# Nanobody variants against a Bacteroidota CRISPR-associated protein

Target, a CRISPR-associated protein from Bacteroidota (possibly a single domain): MLINLSNHPLSQWSERQREAAHAQFGKVRDIPFPAIDPYATEQEIQNLAKEYFTQIEKMHQHERVKAVHLMGEFSFSFALVDLLKKSGFRVVVSTSERNVTVLENGEKQVKFNFVKFRNY

Starting nanobody: EVQLVESGGGLVQPGGSLTLSCAASGFTVSNGYMAWYRQAPGKKRELVAGILKFDLTDYMDSVKGRFTISRDNAKNSVYLQMNSLRAEDTAVYYCATRQLRDNEITDVWGQGTLVTVSS

Here is the predicted structure of the unmutated complex.
Amino acid sequence: MLINLSNHPLSQWSERQREAAHAQFGKVRDIPFPAIDPYATEQEIQNLAKEYFTQIEKMHQHERVKAVHLMGEFSFSFALVDLLKKSGFRVVVSTSERNVTVLENGEKQVKFNFVKFRNY
Amino acid sequence: EVQLVESGGGLVQPGGSLTLSCAASGFTVSNGYMAWYRQAPGKKRELVAGILKFDLTDYMDSVKGRFTISRDNAKNSVYLQMNSLRAEDTAVYYCATRQLRDNEITDVWGQGTLVTVSS
């Protein structure tokens, strides 16, 4: 399975992204990305990352994890990526193509289209 | 080839102590996650304790304060010190790590060592 730890649950993904995830990883399981307290200390962020690492480890024992999709607040994300990679998990980010369309009124519309999953 | 060899299991009385050892070959214990799991008869395997870099450790609730995971990088080994043992600690104990190759995650297990807590 793919663990989706991001601000965008599977239901908000494009069809292209959902199909790519299912083809590469099988089932997708959402874990809500935590709200990161802007006043949190570095130690509090490390402790929170350890909590999520322990949860992911337990999920892996129940159903094999093929990768963790992780996107969100930088300090927590970096701390958790470091723990996951050093423990032998595959960690991925989704990449997007920036497309700009000029509308009739001269306004620019920017769309991001899913391209692929990339390893951290 | 990664191999893990557990040792130190045996019969011990309730309240007793035991030290499990896990010798690793084909990989360096200081670079990765090492964990102890246990499996009692008729039960699912459960995480007992894990150790990450910089001595970051985690324990299941029922063993906190009684068990201590540690590693010796010079001996390429991981240990589980078990104190105040109870009957419910009776299980086969496994040392484990995880490898990532070609985007494939592989769990590596030792053969296990039996711990029996009985009067």
């Amino acid at each position: 399975m793919l663990i989706n730890l991001s601000n965008h649950p599977l239901s908000q993904w494009s069809e292209r992204q959902r199909e790519a995830a299912h083809a590469q990883f099988g089932k997708v399981r959402d874990i809500p990305f935590p709200a990161i307290d802007p006043y949190a200390t570095e130690q509090e962020i490390q402790n929170l990352a350890k909590e999520y690492f322990t949860q992911i480890e337990k999920m892996h024992q129940h159903e094999r994890v093929k990768a963790v999709h992780l996107m969100g607040e930088f300090s927590f994300s970096f701390a958790l990526v470091d723990l996951l990679k050093k423990s032998g998990f595959r960690v991925v980010v989704s990449t997007s193509e920036r497309n700009v369309t000029v509308l009739e009124n001269g306004e620019k519309q920017v769309k991001f289209n899913f391209v692929k999953f990339r390893n951290y | 080839e990664v191999q893990l060899v557990e040792s130190g299991g045996g019969l011990v009385q309730p309240g007793g102590s035991l030290t499990l050892s896990c010798a690793a070959s084909g990989f360096t214990v200081s670079n990765g996650y090492m964990a102890w799991y246990r499996q009692a008869p008729g039960k699912k395997r459960e995480l007992v304790a894990g150790i990450l870099k910089f001595d970051l450790t985690d324990y299941m609730d029922s063993v906190k304060g009684r068990f201590t995971i540690s590693r010796d990088n010079a001996k390429n080994s991981v240990y589980l010190q078990m104190n105040s043992l109870r009957a419910e600690d009776t299980a086969v104990y496994y040392c484990a790590t995880r490898q990532l190759r070609d985007n494939e995650i592989t769990d590596v297990w030792g053969q296990g060592t039996l711990v029996t807590v009985s009067s």

The site spanned target helices bearing Phe53, Glu57, His60 and Lys86, and loops around Arg64 and Gly88 to Arg90. The binder met it with all three complementarity-determining regions (CDRs) and framework residue Tyr37. Residues were numbered sequentially along each chain, not by an antibody scheme.

All structures and binding outcomes were computed rather than measured. Each variant was built on and compared with the best design so far, termed the reference.

1. Phe54Asp, in CDR2, raised predicted affinity greatly. The phenylalanine had made no steady contact, whereas the aspartate packed against target Lys86 and formed a salt bridge with it. Binder Leu52 also gained contact with that lysine. In this background, these gains apparently outweighed the like charge of nearby target Asp82. The variant became the reference.

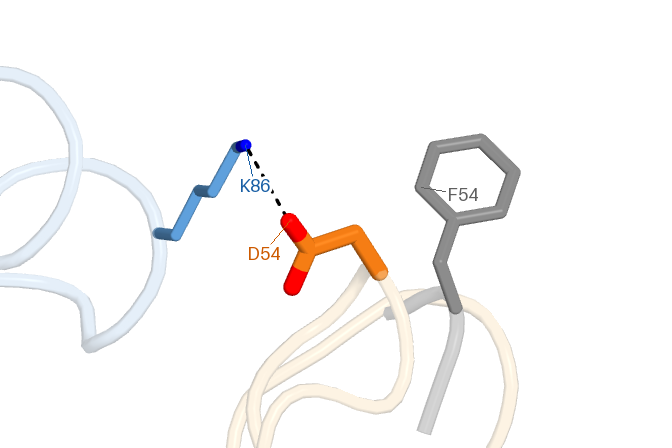
Phe54Asp beside target Lys86, with the old binder laid onto the new pose, the old side chain in gray, the new in orange and the target in blue. In every panel, a dashed line is a polar contact in that particular model; some don't hold up in repeat predictions, and the text doesn't count them.

2. Arg98Lys with Ile105Leu, both in CDR3, sharply reduced predicted binding. Arg98 had formed a salt bridge with target Glu57, hydrogen-bonded to the Ser87 backbone and lain against Gly88 and Phe89. Binder Ile105 had packed against target Lys66 and Phe89, its backbone hydrogen-bonded to Arg64. Although both changes were conservative, the variant could not be placed with confidence, and their effects could not be separated.

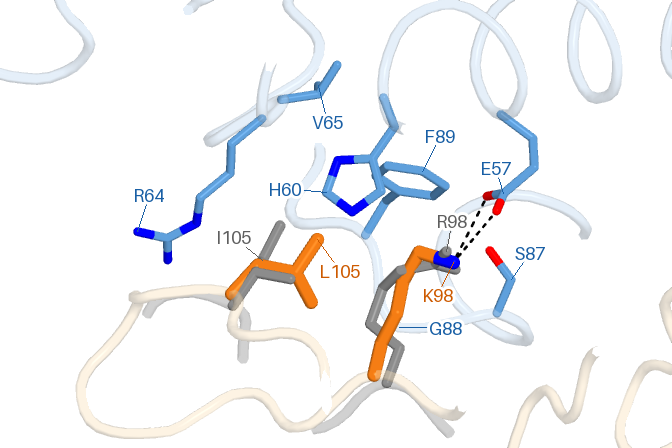
Arg98Lys and Ile105Leu among target Glu57, Arg64, Ser87 and Phe89.

3. Ile105Ser had a negative predicted effect. Serine kept the backbone bond to target Arg64 and the contact with Phe89, and added hydrogen bonds to the Gly88 and Arg90 backbones. It no longer reached target Lys66, suggesting that the new polar bonds did not repay the packing of a larger side chain.

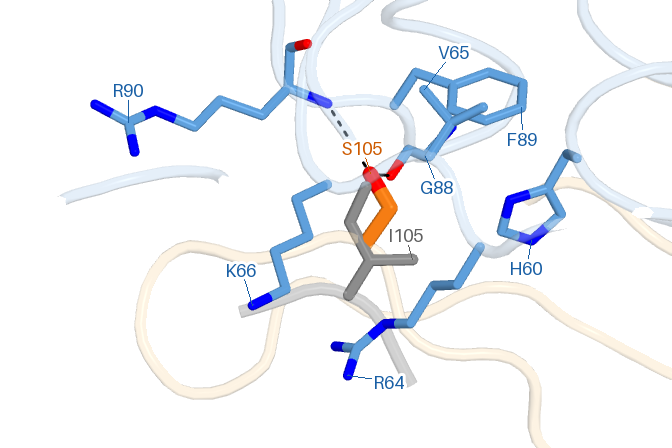
Ile105Ser with target Arg64, Lys66, Gly88, Phe89 and Arg90.

4. Tyr33Phe in CDR1, combined with Arg98Phe, was predicted to destabilize the complex severely. Tyr33, which had rested against target Ser87, lost only its hydroxyl, while position 98 lost the charge that paired with target Glu57. No reliable pose emerged to show what either new ring did.

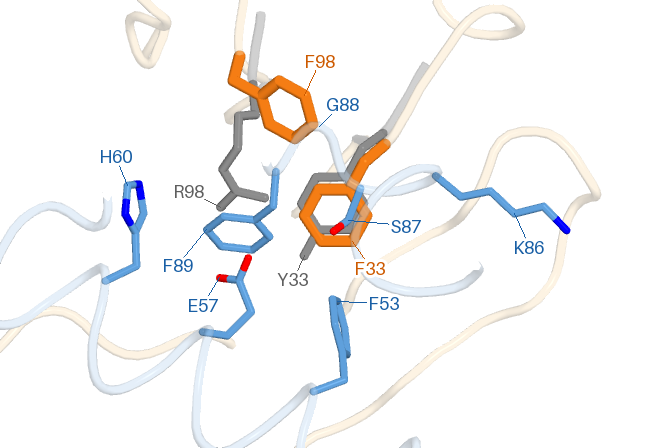
Tyr33Phe and Arg98Phe laid onto the earlier pose, near target Phe53, Glu57 and Ser87.

5. Leu56Ile, in CDR2, left predicted binding essentially unchanged. Leucine had touched target Lys50, and isoleucine touched Leu83 instead, apparently an even trade between hydrophobic side chains of equal size. Leucine was retained.

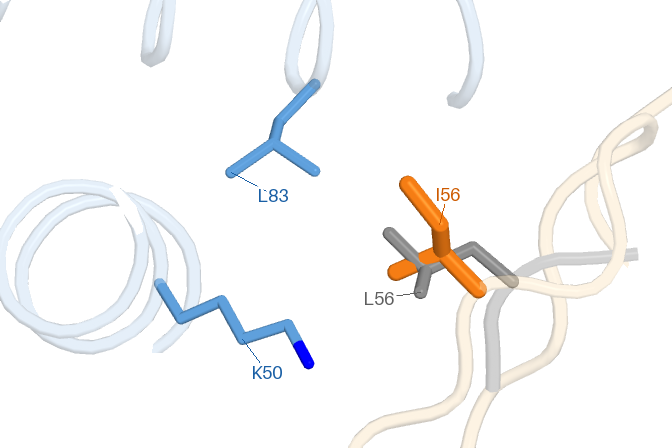
Leu56Ile near target Lys50 and Leu83.

6. With Arg98Ser alone, predicted affinity fell steeply. The binder had no dependable placement, so the serine's contacts were unknown. Being short and uncharged, serine probably could not replace an arginine that linked target Glu57 to the stretch from Ser87 to Phe89.

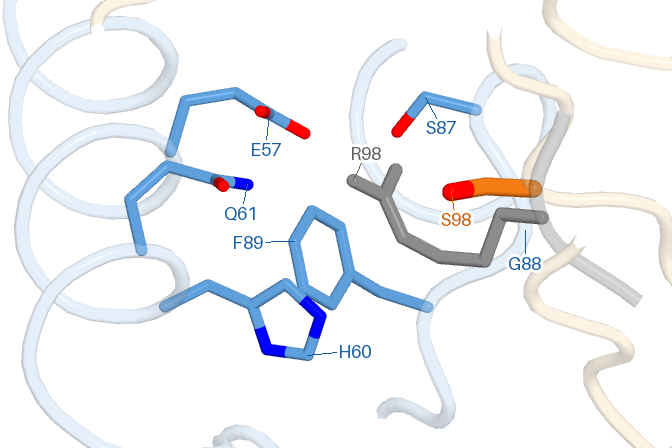
Arg98Ser superimposed on the earlier pose, with target Glu57, Ser87, Gly88 and Phe89.

7. Arg98Lys paired with Asn103Asp, also in CDR3, had a strongly negative predicted effect. Asn103 had packed against target Arg90 and hydrogen-bonded to Asn119, but the new pose was too uncertain for comparison. Lysine keeps arginine's charge without its flat, multiply hydrogen-bonding guanidinium group, a possible cause that this pair did not isolate.

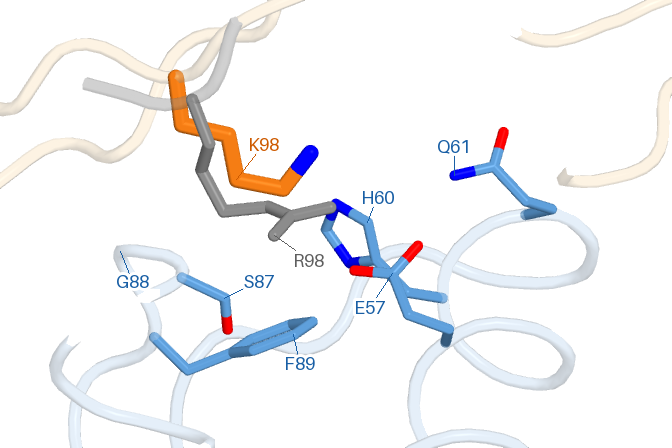
Arg98Lys laid onto the earlier pose, facing target Glu57, Ser87 and Phe89.

8. Ile105Glu reduced predicted binding. Glutamate formed a salt bridge with target Arg64 and packed against it and His60, giving up Lys66, Phe89 and the backbone hydrogen bond. Elsewhere, binder Arg98 and Leu100 gained packing against target Ser87 and Gly88, respectively, while binder Asp54 lost its packing against target Lys86. The new charge pair seemed worth less than the contacts it displaced.

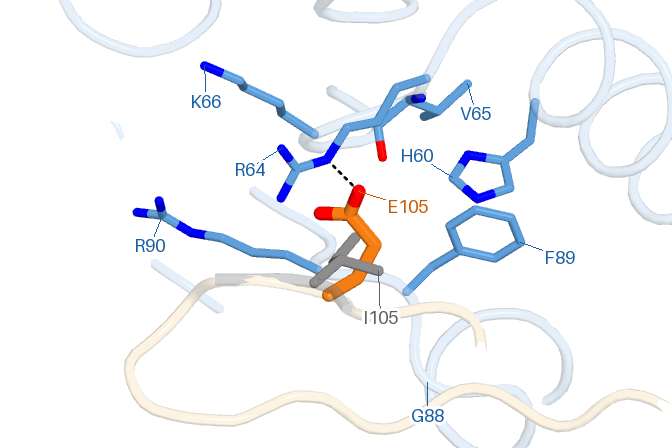
Ile105Glu among target His60, Arg64, Lys66 and Phe89.

9. Asp58Phe, in CDR2, was predicted to stabilize the complex. A hydrogen bond to target Thr54 gave way to packing against Phe53, and binder Tyr33 gained a hydrogen bond to target Glu57. An aromatic ring probably suited this hydrophobic part of the helix better than a carboxylate did. The change was carried forward.

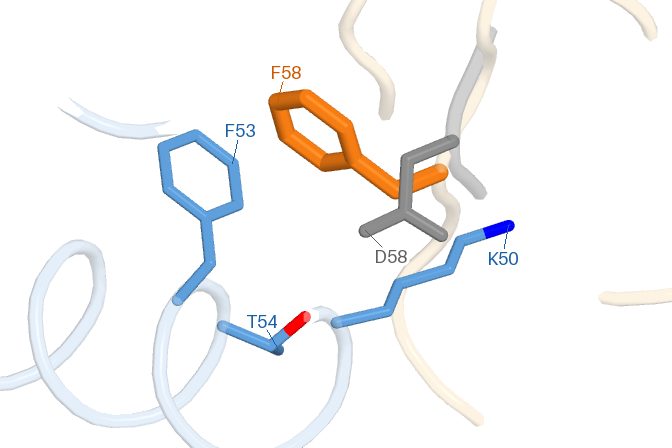
Asp58Phe beside target Lys50, Phe53 and Thr54.

10. Leu100Phe, in CDR3, caused a large fall in predicted affinity. Leucine had lain against target Arg90, but phenylalanine found no consistent partner, and binder Ile105 lost contact with target Lys66. The bulkier ring may have fitted poorly and disturbed the surrounding binder loop.

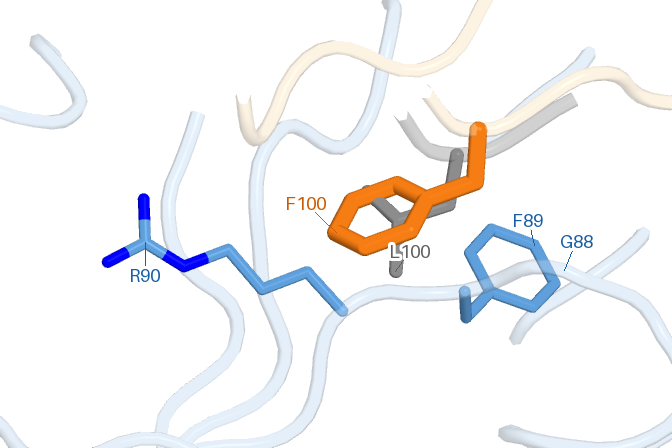
Leu100Phe with target Gly88, Phe89 and Arg90.

11. Ile105Gln had an approximately neutral predicted effect. Glutamine preserved the backbone bond to target Arg64 and the packing against Lys66 and Phe89, adding contact with Arg90 and hydrogen bonds to the Val65 and Arg90 backbones. Comparison with serine and glutamate suggested that keeping the original packing mattered more than adding polar bonds. The reference kept isoleucine.

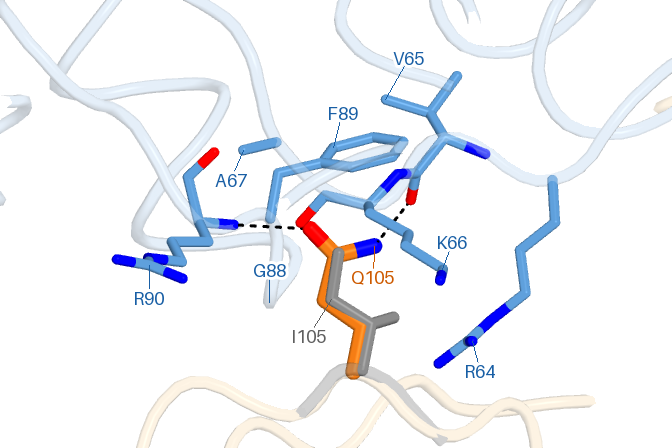
Ile105Gln among target Arg64, Val65, Lys66, Phe89 and Arg90.

12. Asp54Phe, a return to the starting residue, left predicted binding about the same. The salt bridge to target Lys86 disappeared and the ring only grazed that lysine, while binder Trp109 gained contact with target Gln61. The contacts did not explain the contrast with variant 1, although the reference now carried Phe58 and may have depended less on the charge pair. Aspartate stayed.

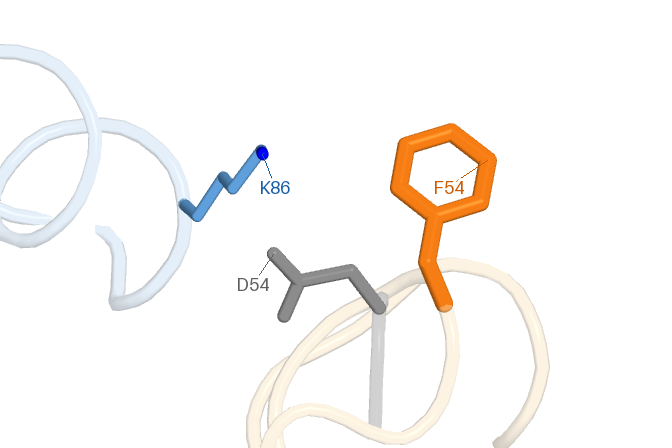
Asp54Phe next to target Lys86.

13. Asn103Asp alone made no appreciable difference to predicted affinity. Aspartate kept the packing against target Arg90 and the hydrogen bond to Asn119, and its added salt bridge with Arg90 brought no evident benefit. The change was not adopted. Its tolerance here pointed to Arg98Lys as the likelier cause of the loss in variant 7, though the backgrounds differed.

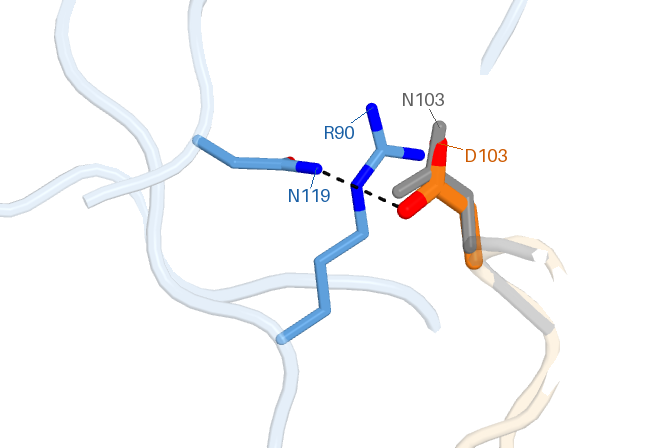
Asn103Asp with target Arg90 and Asn119.

14. Tyr33Trp together with Asp55Gly, in CDR2, improved predicted binding. Tryptophan gave up tyrosine's hydrogen bond and packing with target Glu57, kept Ser87 and reached Phe53, while binder Tyr37 gained packing against target Glu57. Neither residue at binder position 55 made steady contact. The larger ring may have covered the helical surface better, or glycine may have eased the CDR2 conformation, but neither change was tested alone. Both entered the reference.

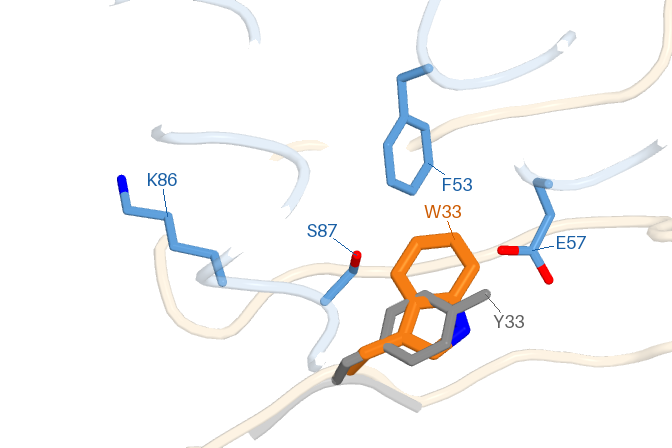
Tyr33Trp near target Phe53, Glu57, Lys86 and Ser87.

15. After Asp54Glu, predicted affinity stayed roughly level. The longer acid maintained the salt bridge with target Lys86 and added packing against it, so either carboxylate appeared able to serve. The reference was unaltered.

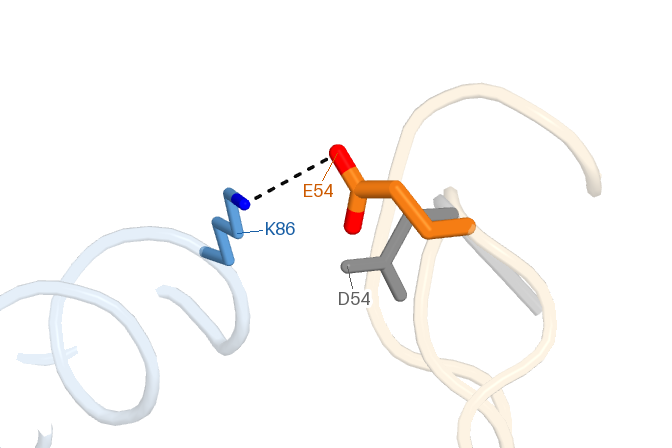
Asp54Glu beside target Lys86.

16. Leu52Val in CDR2, combined with Arg98Ser, greatly reduced predicted binding. Leu52 had packed against target Lys86 and Ser87, and no trustworthy pose showed whether the shorter valine could do so. Arg98Ser had already produced a large loss by itself, so the variant revealed little about position 52.

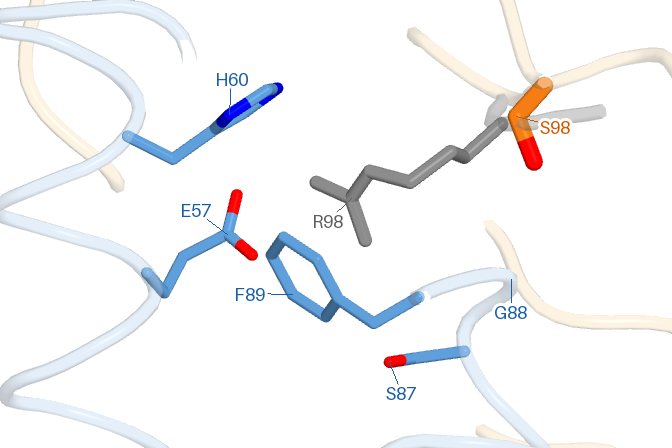
Arg98Ser overlaid on the earlier pose, near target Glu57, His60, Ser87 and Phe89.

17. Asp54Gln with Ile105Phe was predicted to destabilize the complex. The uncharged glutamine lost the salt bridge to target Lys86 and made no lasting contact. Phenylalanine kept isoleucine's interactions and added target His60 and Val65, but binder Phe58 and Leu100 lost contact with target Leu83 and Arg90, respectively. The missing charge, a shift caused by the larger ring, or both could have been responsible.

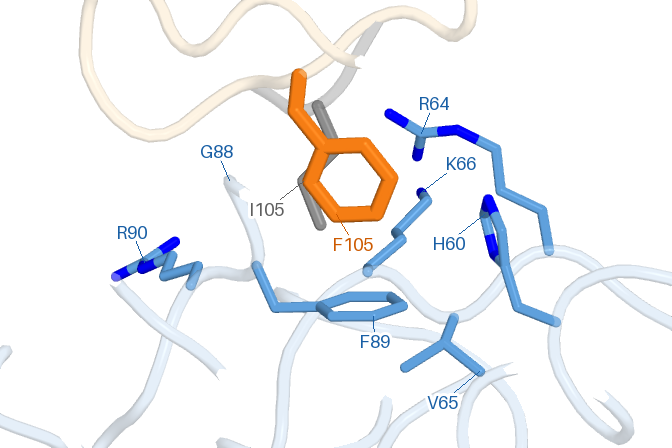
Ile105Phe among target His60, Arg64, Val65, Lys66 and Phe89.

The best design overall was variant 14: EVQLVESGGGLVQPGGSLTLSCAASGFTVSNGWMAWYRQAPGKKRELVAGILKDGLTFYMDSVKGRFTISRDNAKNSVYLQMNSLRAEDTAVYYCATRQLRDNEITDVWGQGTLVTVSS

It carried Tyr33Trp, Phe54Asp, Asp55Gly and Asp58Phe. Its predicted binding was greatly improved over the start, and its interface was modelled with moderate confidence.

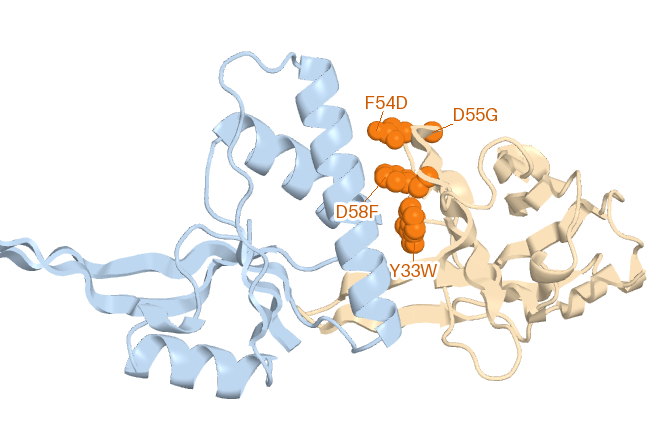
The whole final complex, with the target in pale blue, the binder in pale orange and side chains differing from the start as orange spheres.

The predictions favored, above all, arginine at binder position 98, linking target Glu57 to Ser87, Gly88 and Phe89. Elsewhere in CDR3, they favored Leu100 against target Arg90, and isoleucine or glutamine at 105 against target Lys66 and Phe89. Around target Phe53 they favored aromatic binder residues: Phe58, and Trp33 when accompanied by Gly55. An acid at binder position 54 suited target Lys86, although its advantage depended on the background. Binder position 56 accepted leucine or isoleucine, and 103 accepted asparagine or aspartate. The predictions argued against replacing Arg98, placing phenylalanine at 100, or trading the packing at 105 for extra hydrogen bonds or a salt bridge.